A binder to the putative uridine kinase C227.14 of Schizosaccharomyces pombe faces a chemically mixed site, where helical leucines lie among acidic, basic and aromatic side chains. It has to cover nonpolar surface while leaving charged groups either paired or in contact with water. The structures and binding outcomes described here are all computed, with no affinity measurements behind them.

Target sequence: MALQVDAPDVSSYDELYNRAVELLKHQQRVLIGLAGGPGSGKSTLCAILAKAWNERFGSEIVKIIPMDGFHYSLEELDRFDNPEKARALRGAEWTFDADLFYSLVRLMKKITDRELYAPSFDHAIGDPVVDDICVEPKNRILIFEGNYLLLNKPPWSDACKLYDIKAYLPVEHSVARARVAHRHLVSGLCATEEEAIERTDRNDMINLTFVEKNMVTPDIVLQQLRLKTVKTSSL

Starting binder, a helical miniprotein of 81 residues: SGERERRLREFEQSPETQAIRDIIEENKAAYRAEAAKGDLSPESQRLLRKLAKIAKALERTLARALRQNLAKVDRRLRERQ

Folding the sequences together gives this model.
Amino acid sequence: MALQVDAPDVSSYDELYNRAVELLKHQQRVLIGLAGGPGSGKSTLCAILAKAWNERFGSEIVKIIPMDGFHYSLEELDRFDNPEKARALRGAEWTFDADLFYSLVRLMKKITDRELYAPSFDHAIGDPVVDDICVEPKNRILIFEGNYLLLNKPPWSDACKLYDIKAYLPVEHSVARARVAHRHLVSGLCATEEEAIERTDRNDMINLTFVEKNMVTPDIVLQQLRLKTVKTSSL
Amino acid sequence: SGERERRLREFEQSPETQAIRDIIEENKAAYRAEAAKGDLSPESQRLLRKLAKIAKALERTLARALRQNLAKVDRRLRERQ
Repeated sequence: MALQVDAPDVSSYDELYNRAVELLKHQQRVLIGLAGGPGSGKSTLCAILAKAWNERFGSEIVKIIPMDGFHYSLEELDRFDNPEKARALRGAEWTFDADLFYSLVRLMKKITDRELYAPSFDHAIGDPVVDDICVEPKNRILIFEGNYLLLNKPPWSDACKLYDIKAYLPVEHSVARARVAHRHLVSGLCATEEEAIERTDRNDMINLTFVEKNMVTPDIVLQQLRLKTVKTSSL
Repeated sequence: SGERERRLREFEQSPETQAIRDIIEENKAAYRAEAAKGDLSPESQRLLRKLAKIAKALERTLARALRQNLAKVDRRLRERQ
């Protein structure tokens, strides 16, 4: 999928690149924690950055590890005290396996000379797929991306001590709300715009506010993407 | 061969392999500490299941690391012949 980016100020993206490349002179692997709330466009941005950086290096030096693979499975959520609530509020911080995430970040920071694996999220199944992402020694820059990567709450905050660079992609609430509601409509999760907005407000916007109020200070604040009219699903 | 076995011991004792083992032991210690409480609450049971899941992921990681070491040793020995 080719995306058009209308981003007149890209200095923050260049800063992120330059800091990562400088660190590669002194260490085998660079970990980037890239956070943004629901509707921020972080997945789209990460895909654009990875493509551009890999092209500049002529190899797959960048690997993206999305946090969405660390959702508790639906089967796991059904074992919570209130499974209906857990399913309804899926996407909230406590519906992710933060301890597994932290364990894998520790491994990927320390072990650079062999293949390691992380889970992915399969949207067709609606659930995680164990060991679906392969991290290889050639992947010298790992971009972890997700809502809660910079959350000031253990074990997320423990993972922050392991990132070499903490990056945050802010989003205006009205923009996030519109993007998420549109996504709910297009995916078929909601039948009407009013239903999509209501669901966005009761779940996704609460999660966005939670992130904004509870994050550690990022090293770099990234400029928001301005996508031109592209008639494909983003993210 | 004696060289093959020696190289395998070197990989098994490597800092990288030890790092995986250290994280495994840390996770097992957390599991034992929680289990020793005798707490039958849903919260404690969920924590034990979470720690067991992490243990499985870490053991898979260790098993893969050892297999990759074995393949690397065998390749190097073939290249010398």

## Design 1: p.Glu26Trp/p.Lys53Tyr/p.Ile54Tyr

In the starting binder, Glu26 forms a salt bridge with target Arg106, Lys53 pairs with target Glu76 and Asp97, and Ile54 rests against target Asp99 and Leu100. With all three made aromatic, the design scores far below the start, which remains the running best. No reliable complex is predicted. Lost charge pairs and added bulk are both plausible causes.

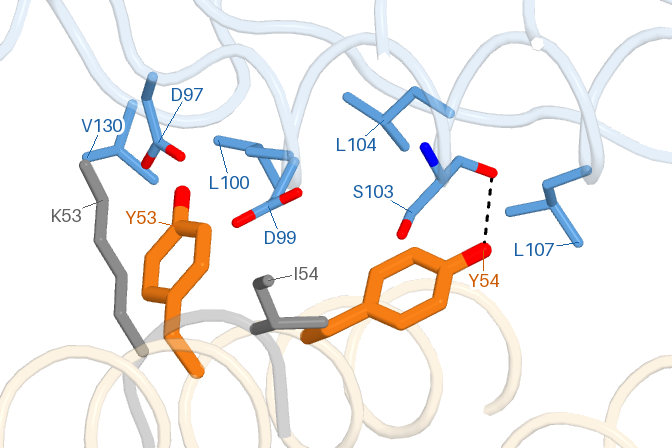
Binder p.Lys53Tyr/p.Ile54Tyr near target Asp97, Asp99 and Leu100, with old side chains gray, new ones orange and target residues blue. The close-ups each come from a single predicted structure, whose polar contacts are dashed; the text follows the consensus of the predictions, so the two can differ.

## Design 2: p.Ala30Lys/p.Pro42Val/p.Leu58Phe/p.Arg80Ala

On the binder's third helix, Pro42 touches target Asp81 and Leu58 touches target Leu107, while binder Ala30 and Arg80 make no lasting contact. Predicted affinity rises, and all four substitutions pass into the running best.

Val42 keeps the contact with target Asp81, and Phe58 reaches across target Leu100, Ser103, Leu104 and Leu107. Elsewhere, binder Phe11 gains contact with target Arg114, while binder Thr61 loses target Leu107. Fuller coverage of the leucine patch by the phenyl ring is a likely reason for the gain, although this substitution is not tested alone.

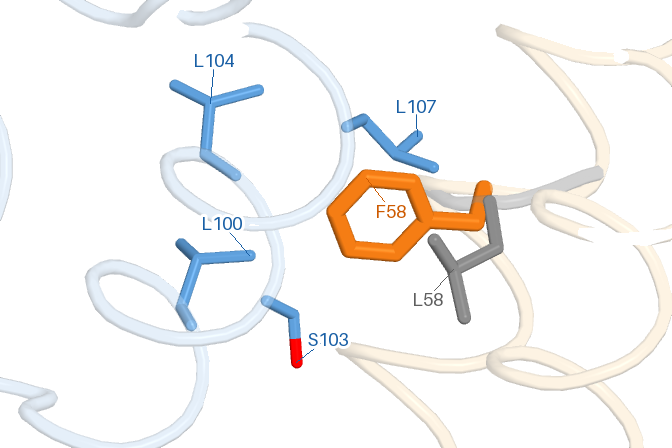
Binder p.Leu58Phe with target Leu100, Ser103, Leu104 and Leu107.

## Design 3: p.Arg64Tyr

Binder Arg64, further along the third helix, lies against target Tyr117 and forms a salt bridge with target Asp131. Tyrosine here scores slightly above the running best and is carried forward. It keeps the packing and replaces the salt bridge with a hydrogen bond. The margin may be small because both side chains serve the same partners.

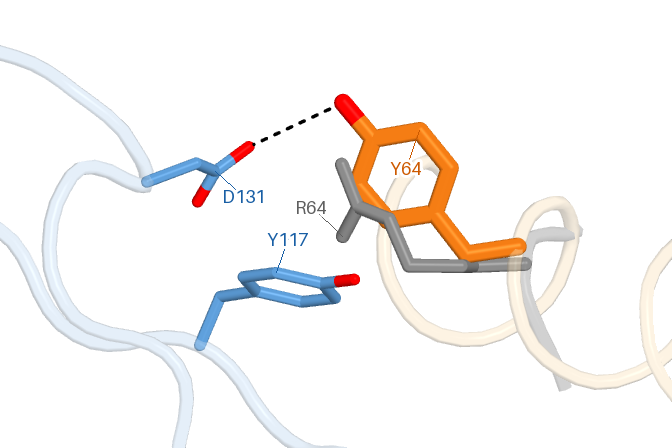
Binder p.Arg64Tyr with target Tyr117 and Asp131.

## Design 4: p.Glu10Ala/p.Ile23Leu/p.Tyr64Gln

Binder Glu10 has no steady partner, Ile23 on the second helix touches target Ser103, Arg106 and Leu107, and binder Tyr64 engages target Tyr117 and Asp131. The combination underperforms in silico and is set aside. Leu23 retains only target Leu107, and binder Gln64 touches target Tyr117 without bonding to Asp131. Either loss could contribute.

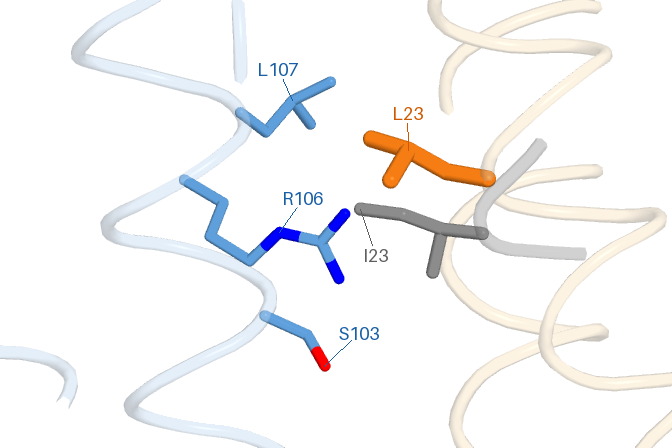
Binder p.Ile23Leu with target Ser103, Arg106 and Leu107.

## Design 5: p.Val42Arg/p.Arg46Phe/p.Ile54Val/p.Tyr64Asn

These substitutions run along the binder's third helix, where Val42 meets target Asp81, Arg46 meets target Phe80, Ile54 covers target Asp99 and Leu100, and Tyr64 contacts target Tyr117 and Asp131. Predicted affinity falls, leaving the running best unchanged.

Arg42 gains a salt bridge to target Asp81 and hydrogen bonds to the neighboring backbone, and binder Phe46 touches target Tyr72 as well as Phe80. However, the shorter Val54 loses target Asp99, and binder Asn64 hardly reaches its former partners. These losses may outweigh the added contacts.

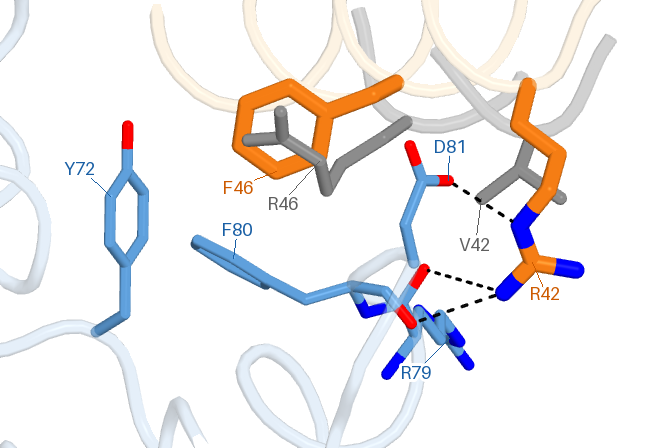
Binder p.Val42Arg/p.Arg46Phe with target Tyr72, Arg79, Phe80 and Asp81.

## Design 6: p.Glu10Ala

Glu10 sits on the binder's first helix and makes no persistent contact with the target. Alanine alone is predicted to be tolerated, with no clear gain, and is not retained. Ala10 likewise has no partner, which suggests that this position contributes little to the interface.

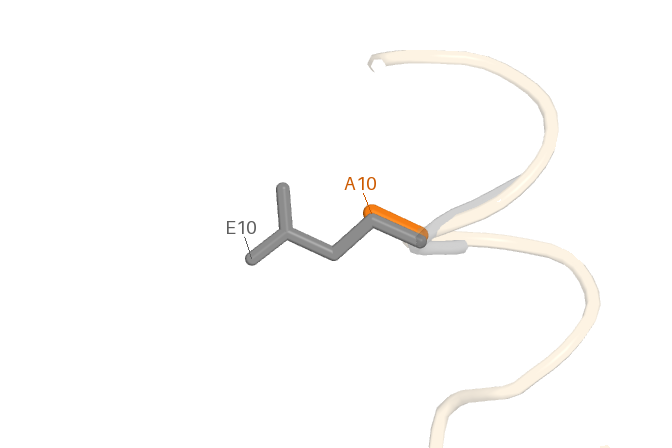
Binder p.Glu10Ala, with no target residue near enough to be drawn.

## Design 7: p.Arg49Ala

Binder Arg49, on the third helix, lies against target Arg79, bringing like charges together. Its replacement by alanine is predicted to destabilize the complex severely, so arginine stays.

Ala49 scarcely reaches target Arg79. On the second helix, binder Ile20 also loses target Ile111, and binder Ile23 loses target Ser103 and Arg106. Arginines can stack despite their charge, and this packing may help seat the whole binder. A nearby like charge is therefore not sufficient grounds for trimming a side chain.

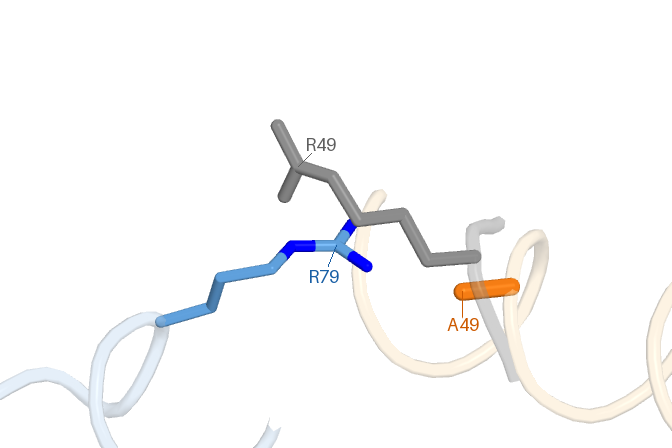
Binder p.Arg49Ala with target Arg79.

## Design 8: p.Phe11Trp/p.Pro15Tyr/p.Thr17Glu/p.Lys53Tyr

Binder Phe11 leans on target Arg114, to which binder Thr17 is hydrogen bonded. Binder Pro15 grazes target Lys110, and binder Lys53 pairs with target Glu76 and Asp97. The design scores far below the running best and is dropped. Its placement on the target is uncertain, so new contacts cannot be assigned. Loss of the Lys53 salt bridges, shared with design 1, is one possible cause.

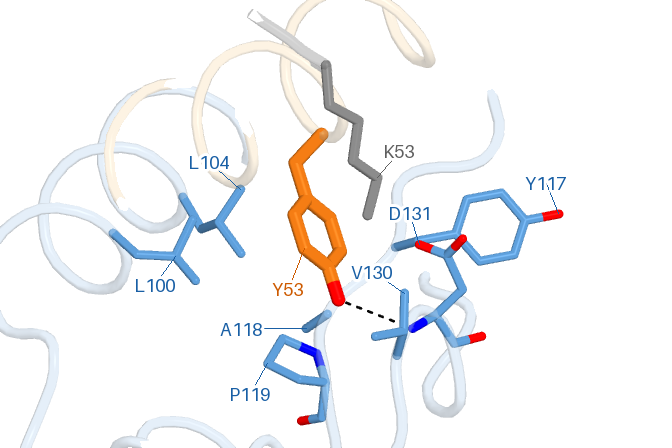
Binder p.Lys53Tyr near target Leu100, Tyr117 and Asp131, with the old binder superimposed on the new pose.

## Design 9: p.Ile23Leu/p.Lys53Tyr/p.Lys56Glu/p.Leu70Arg

Binder Ile23 contacts target Ser103, Arg106 and Leu107, and binder Lys53 bridges target Glu76 and Asp97. Binder Lys56 and Leu70 have no regular partners across the interface. Together the substitutions are predicted to be highly damaging, and none is kept. No dependable binding geometry emerges. The recurrence of Tyr53 strengthens the suspicion that the acidic pair needs a positive partner, though other substitutions accompany it each time.

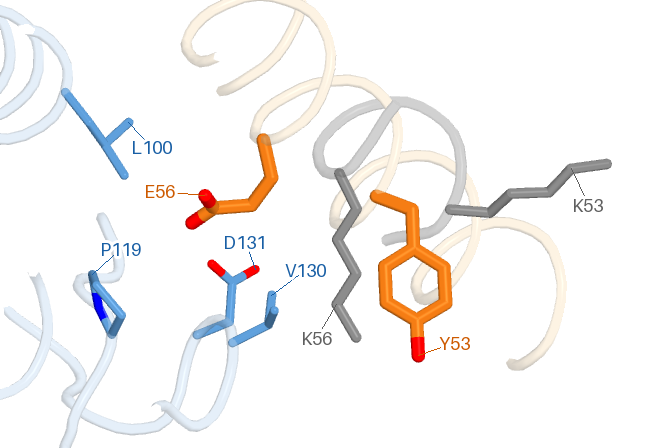
Binder p.Lys53Tyr/p.Lys56Glu near target Leu100, Pro119, Val130 and Asp131, with the old binder overlaid on the new pose.

## Design 10: p.Ile23Leu

Here the only change is to binder Ile23, which spans target Ser103, Arg106 and Leu107. The design scores about level with the running best, which keeps isoleucine. Leu23 touches only target Leu107, but hydrogen bonds appear from binder Lys50 to target Tyr72 and from binder Gln68 to target Tyr117, perhaps compensating. Since Ala10 and Leu23 are each tolerated alone, Gln64 becomes the likeliest liability in design 4, although a combined effect remains possible.

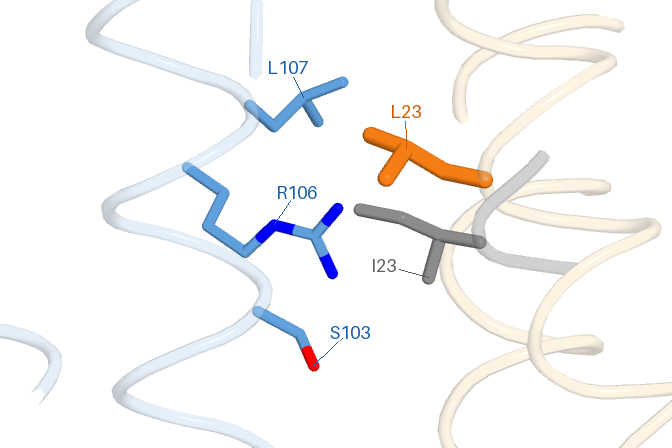
Binder p.Ile23Leu beside target Ser103, Arg106 and Leu107.

## Design 11: p.Phe11Gln/p.Ile23Leu/p.Glu26Tyr/p.Gln68Tyr

Binder Phe11 touches target Arg114, Ile23 lies on the target helix around Leu107, Glu26 pairs with target Arg106, and Gln68 hydrogen bonds to target Glu115. Predicted affinity falls sharply, and the running best stands. The modelled complex is too uncertain to interpret. As in design 1, an aromatic residue replaces Glu26, so the lost salt bridge is a candidate cause, alongside the changes at positions 11 and 68.

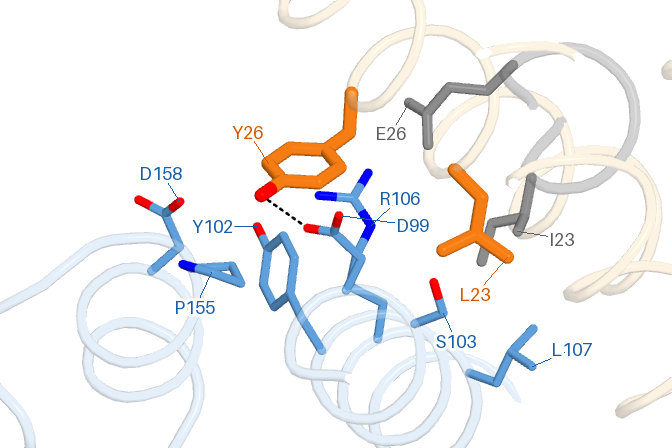
Binder p.Ile23Leu/p.Glu26Tyr near target Tyr102, Ser103, Arg106 and Leu107.

## Design 12: p.Glu10Ala/p.Tyr64Arg/p.Arg67Ala

Of these binder residues, only Tyr64 consistently contacts the target, at Tyr117 and Asp131. The set is predicted to be tolerated, without displacing the running best. Arg64 packs against target Tyr117 and restores the salt bridge to Asp131, while binder Ser14 and Thr17 lose their hydrogen bonds to target Arg114. The result is consistent with arginine and tyrosine being close alternatives at position 64.

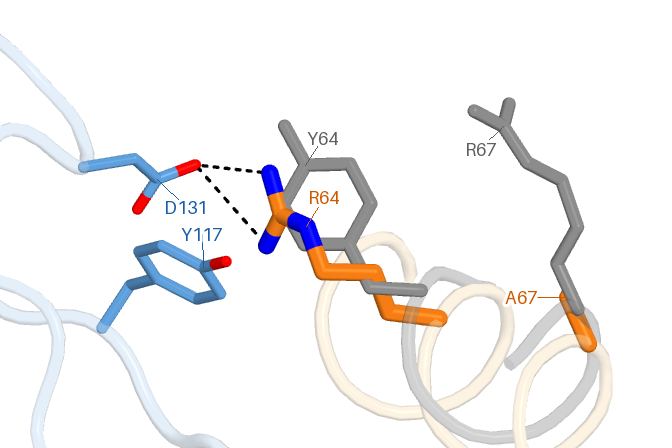
Binder p.Tyr64Arg/p.Arg67Ala with target Tyr117 and Asp131.

## Design 13: p.Thr17Tyr/p.Arg46Trp/p.Lys53Thr

Binder Thr17 hydrogen bonds to target Arg114, Arg46 rests on target Phe80, and Lys53 pairs with target Glu76 and Asp97. This design greatly underperforms in silico and is discarded. It has no well-defined position on the target. Because threonine is small, lost charge at position 53 is a better common explanation than bulk, although the large rings at positions 17 and 46 could also be responsible here.

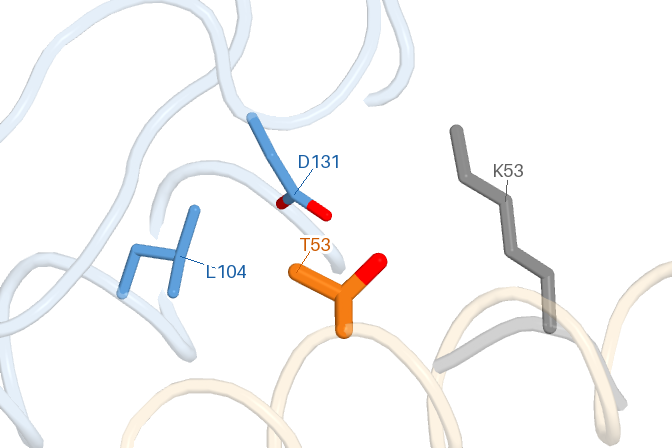
Binder p.Lys53Thr near target Leu104 and Asp131, with the old binder superimposed on the new pose.

## Design 14: p.Glu16Asn/p.Ala19Trp/p.Arg60Ile

Binder Glu16 touches target Ile111 near the like charge of target Asp113, Ala19 sits against target Lys110, and Arg60 forms a salt bridge with target Asp131. The substitutions are predicted to destabilize the complex strongly and are not adopted. No trustworthy pose is available to explain why. Tryptophan may not fit where alanine sat, and isoleucine cannot replace the charge pair.

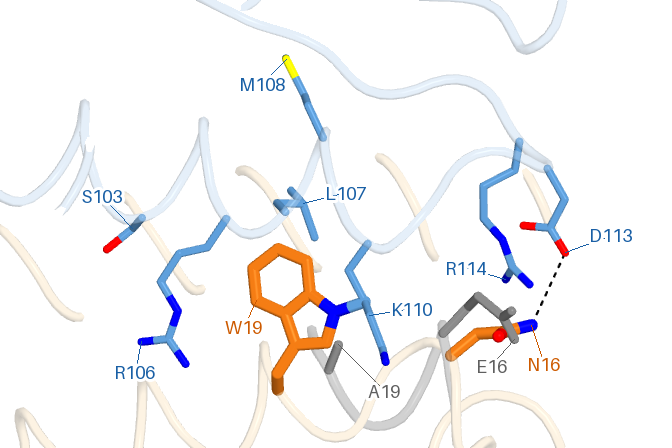
Binder p.Glu16Asn/p.Ala19Trp near target Leu107, Lys110, Asp113 and Arg114.

## Design 15: p.Glu10Ala/p.Tyr64Arg/p.Ala65Ser

Binder Glu10 lacks a steady partner, Tyr64 contacts target Tyr117 and Asp131, and binder Ala65 only brushes target Arg114. The combination is predicted to be advantageous and becomes the running best.

Arg64 again packs against target Tyr117 and pairs with Asp131, while the hydroxyl of binder Ser65 adds a hydrogen bond to target Arg114. Design 12 shares the other two substitutions and shows no gain, which points toward serine. The comparison is imperfect, because that design also replaces binder Arg67.

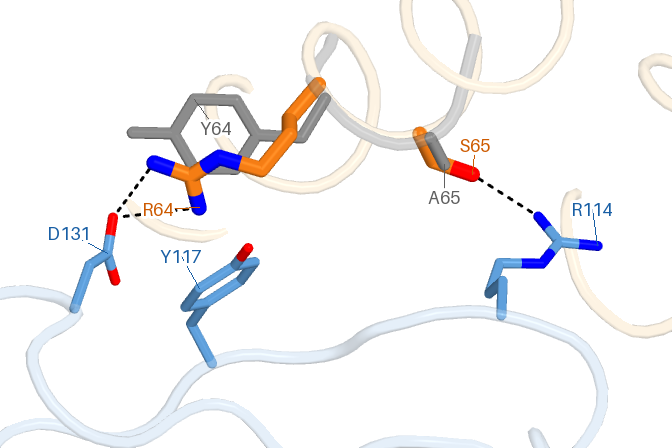
Binder p.Tyr64Arg/p.Ala65Ser with target Arg114, Tyr117 and Asp131.

## The resulting interface

Design 15 is the best overall and scores far above the start, from which it differs by p.Glu10Ala/p.Ala30Lys/p.Pro42Val/p.Leu58Phe/p.Ala65Ser/p.Arg80Ala.

Final binder sequence: SGERERRLRAFEQSPETQAIRDIIEENKAKYRAEAAKGDLSVESQRLLRKLAKIAKAFERTLARSLRQNLAKVDRRLREAQ

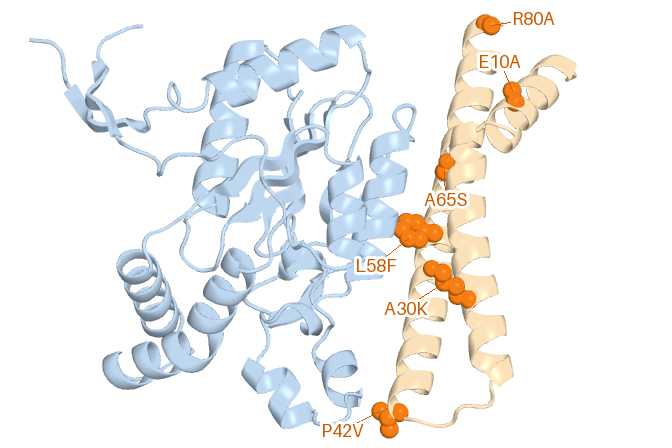
The whole final complex, with the target pale blue, the binder pale orange and side chains that differ from the start shown as orange spheres.

The predictions favor a nonpolar center, with binder Phe58, Ile54, Ile20 and Ile23 covering the target helix from Leu100 to Leu107. Leucine is also tolerated at position 23. Around this center they favor complementary charges: binder Lys53 with target Glu76 and Asp97, Lys50 with target Asp99, Glu26 with target Arg106, and Arg60 with target Asp131. Binder position 64 suits arginine or tyrosine, either of which reaches both target Tyr117 and Asp131. Small hydroxyl side chains at binder positions 14, 17 and 65 supply hydrogen bonds to target Arg114.

The clearest change to avoid is shortening binder Arg49 to alanine. With less certainty, because the substitutions occur in groups, the predictions also disfavor uncharged residues at position 53, aromatic residues at position 26, amides at position 64, and bulky rings in place of the small contact residues at positions 17 and 19.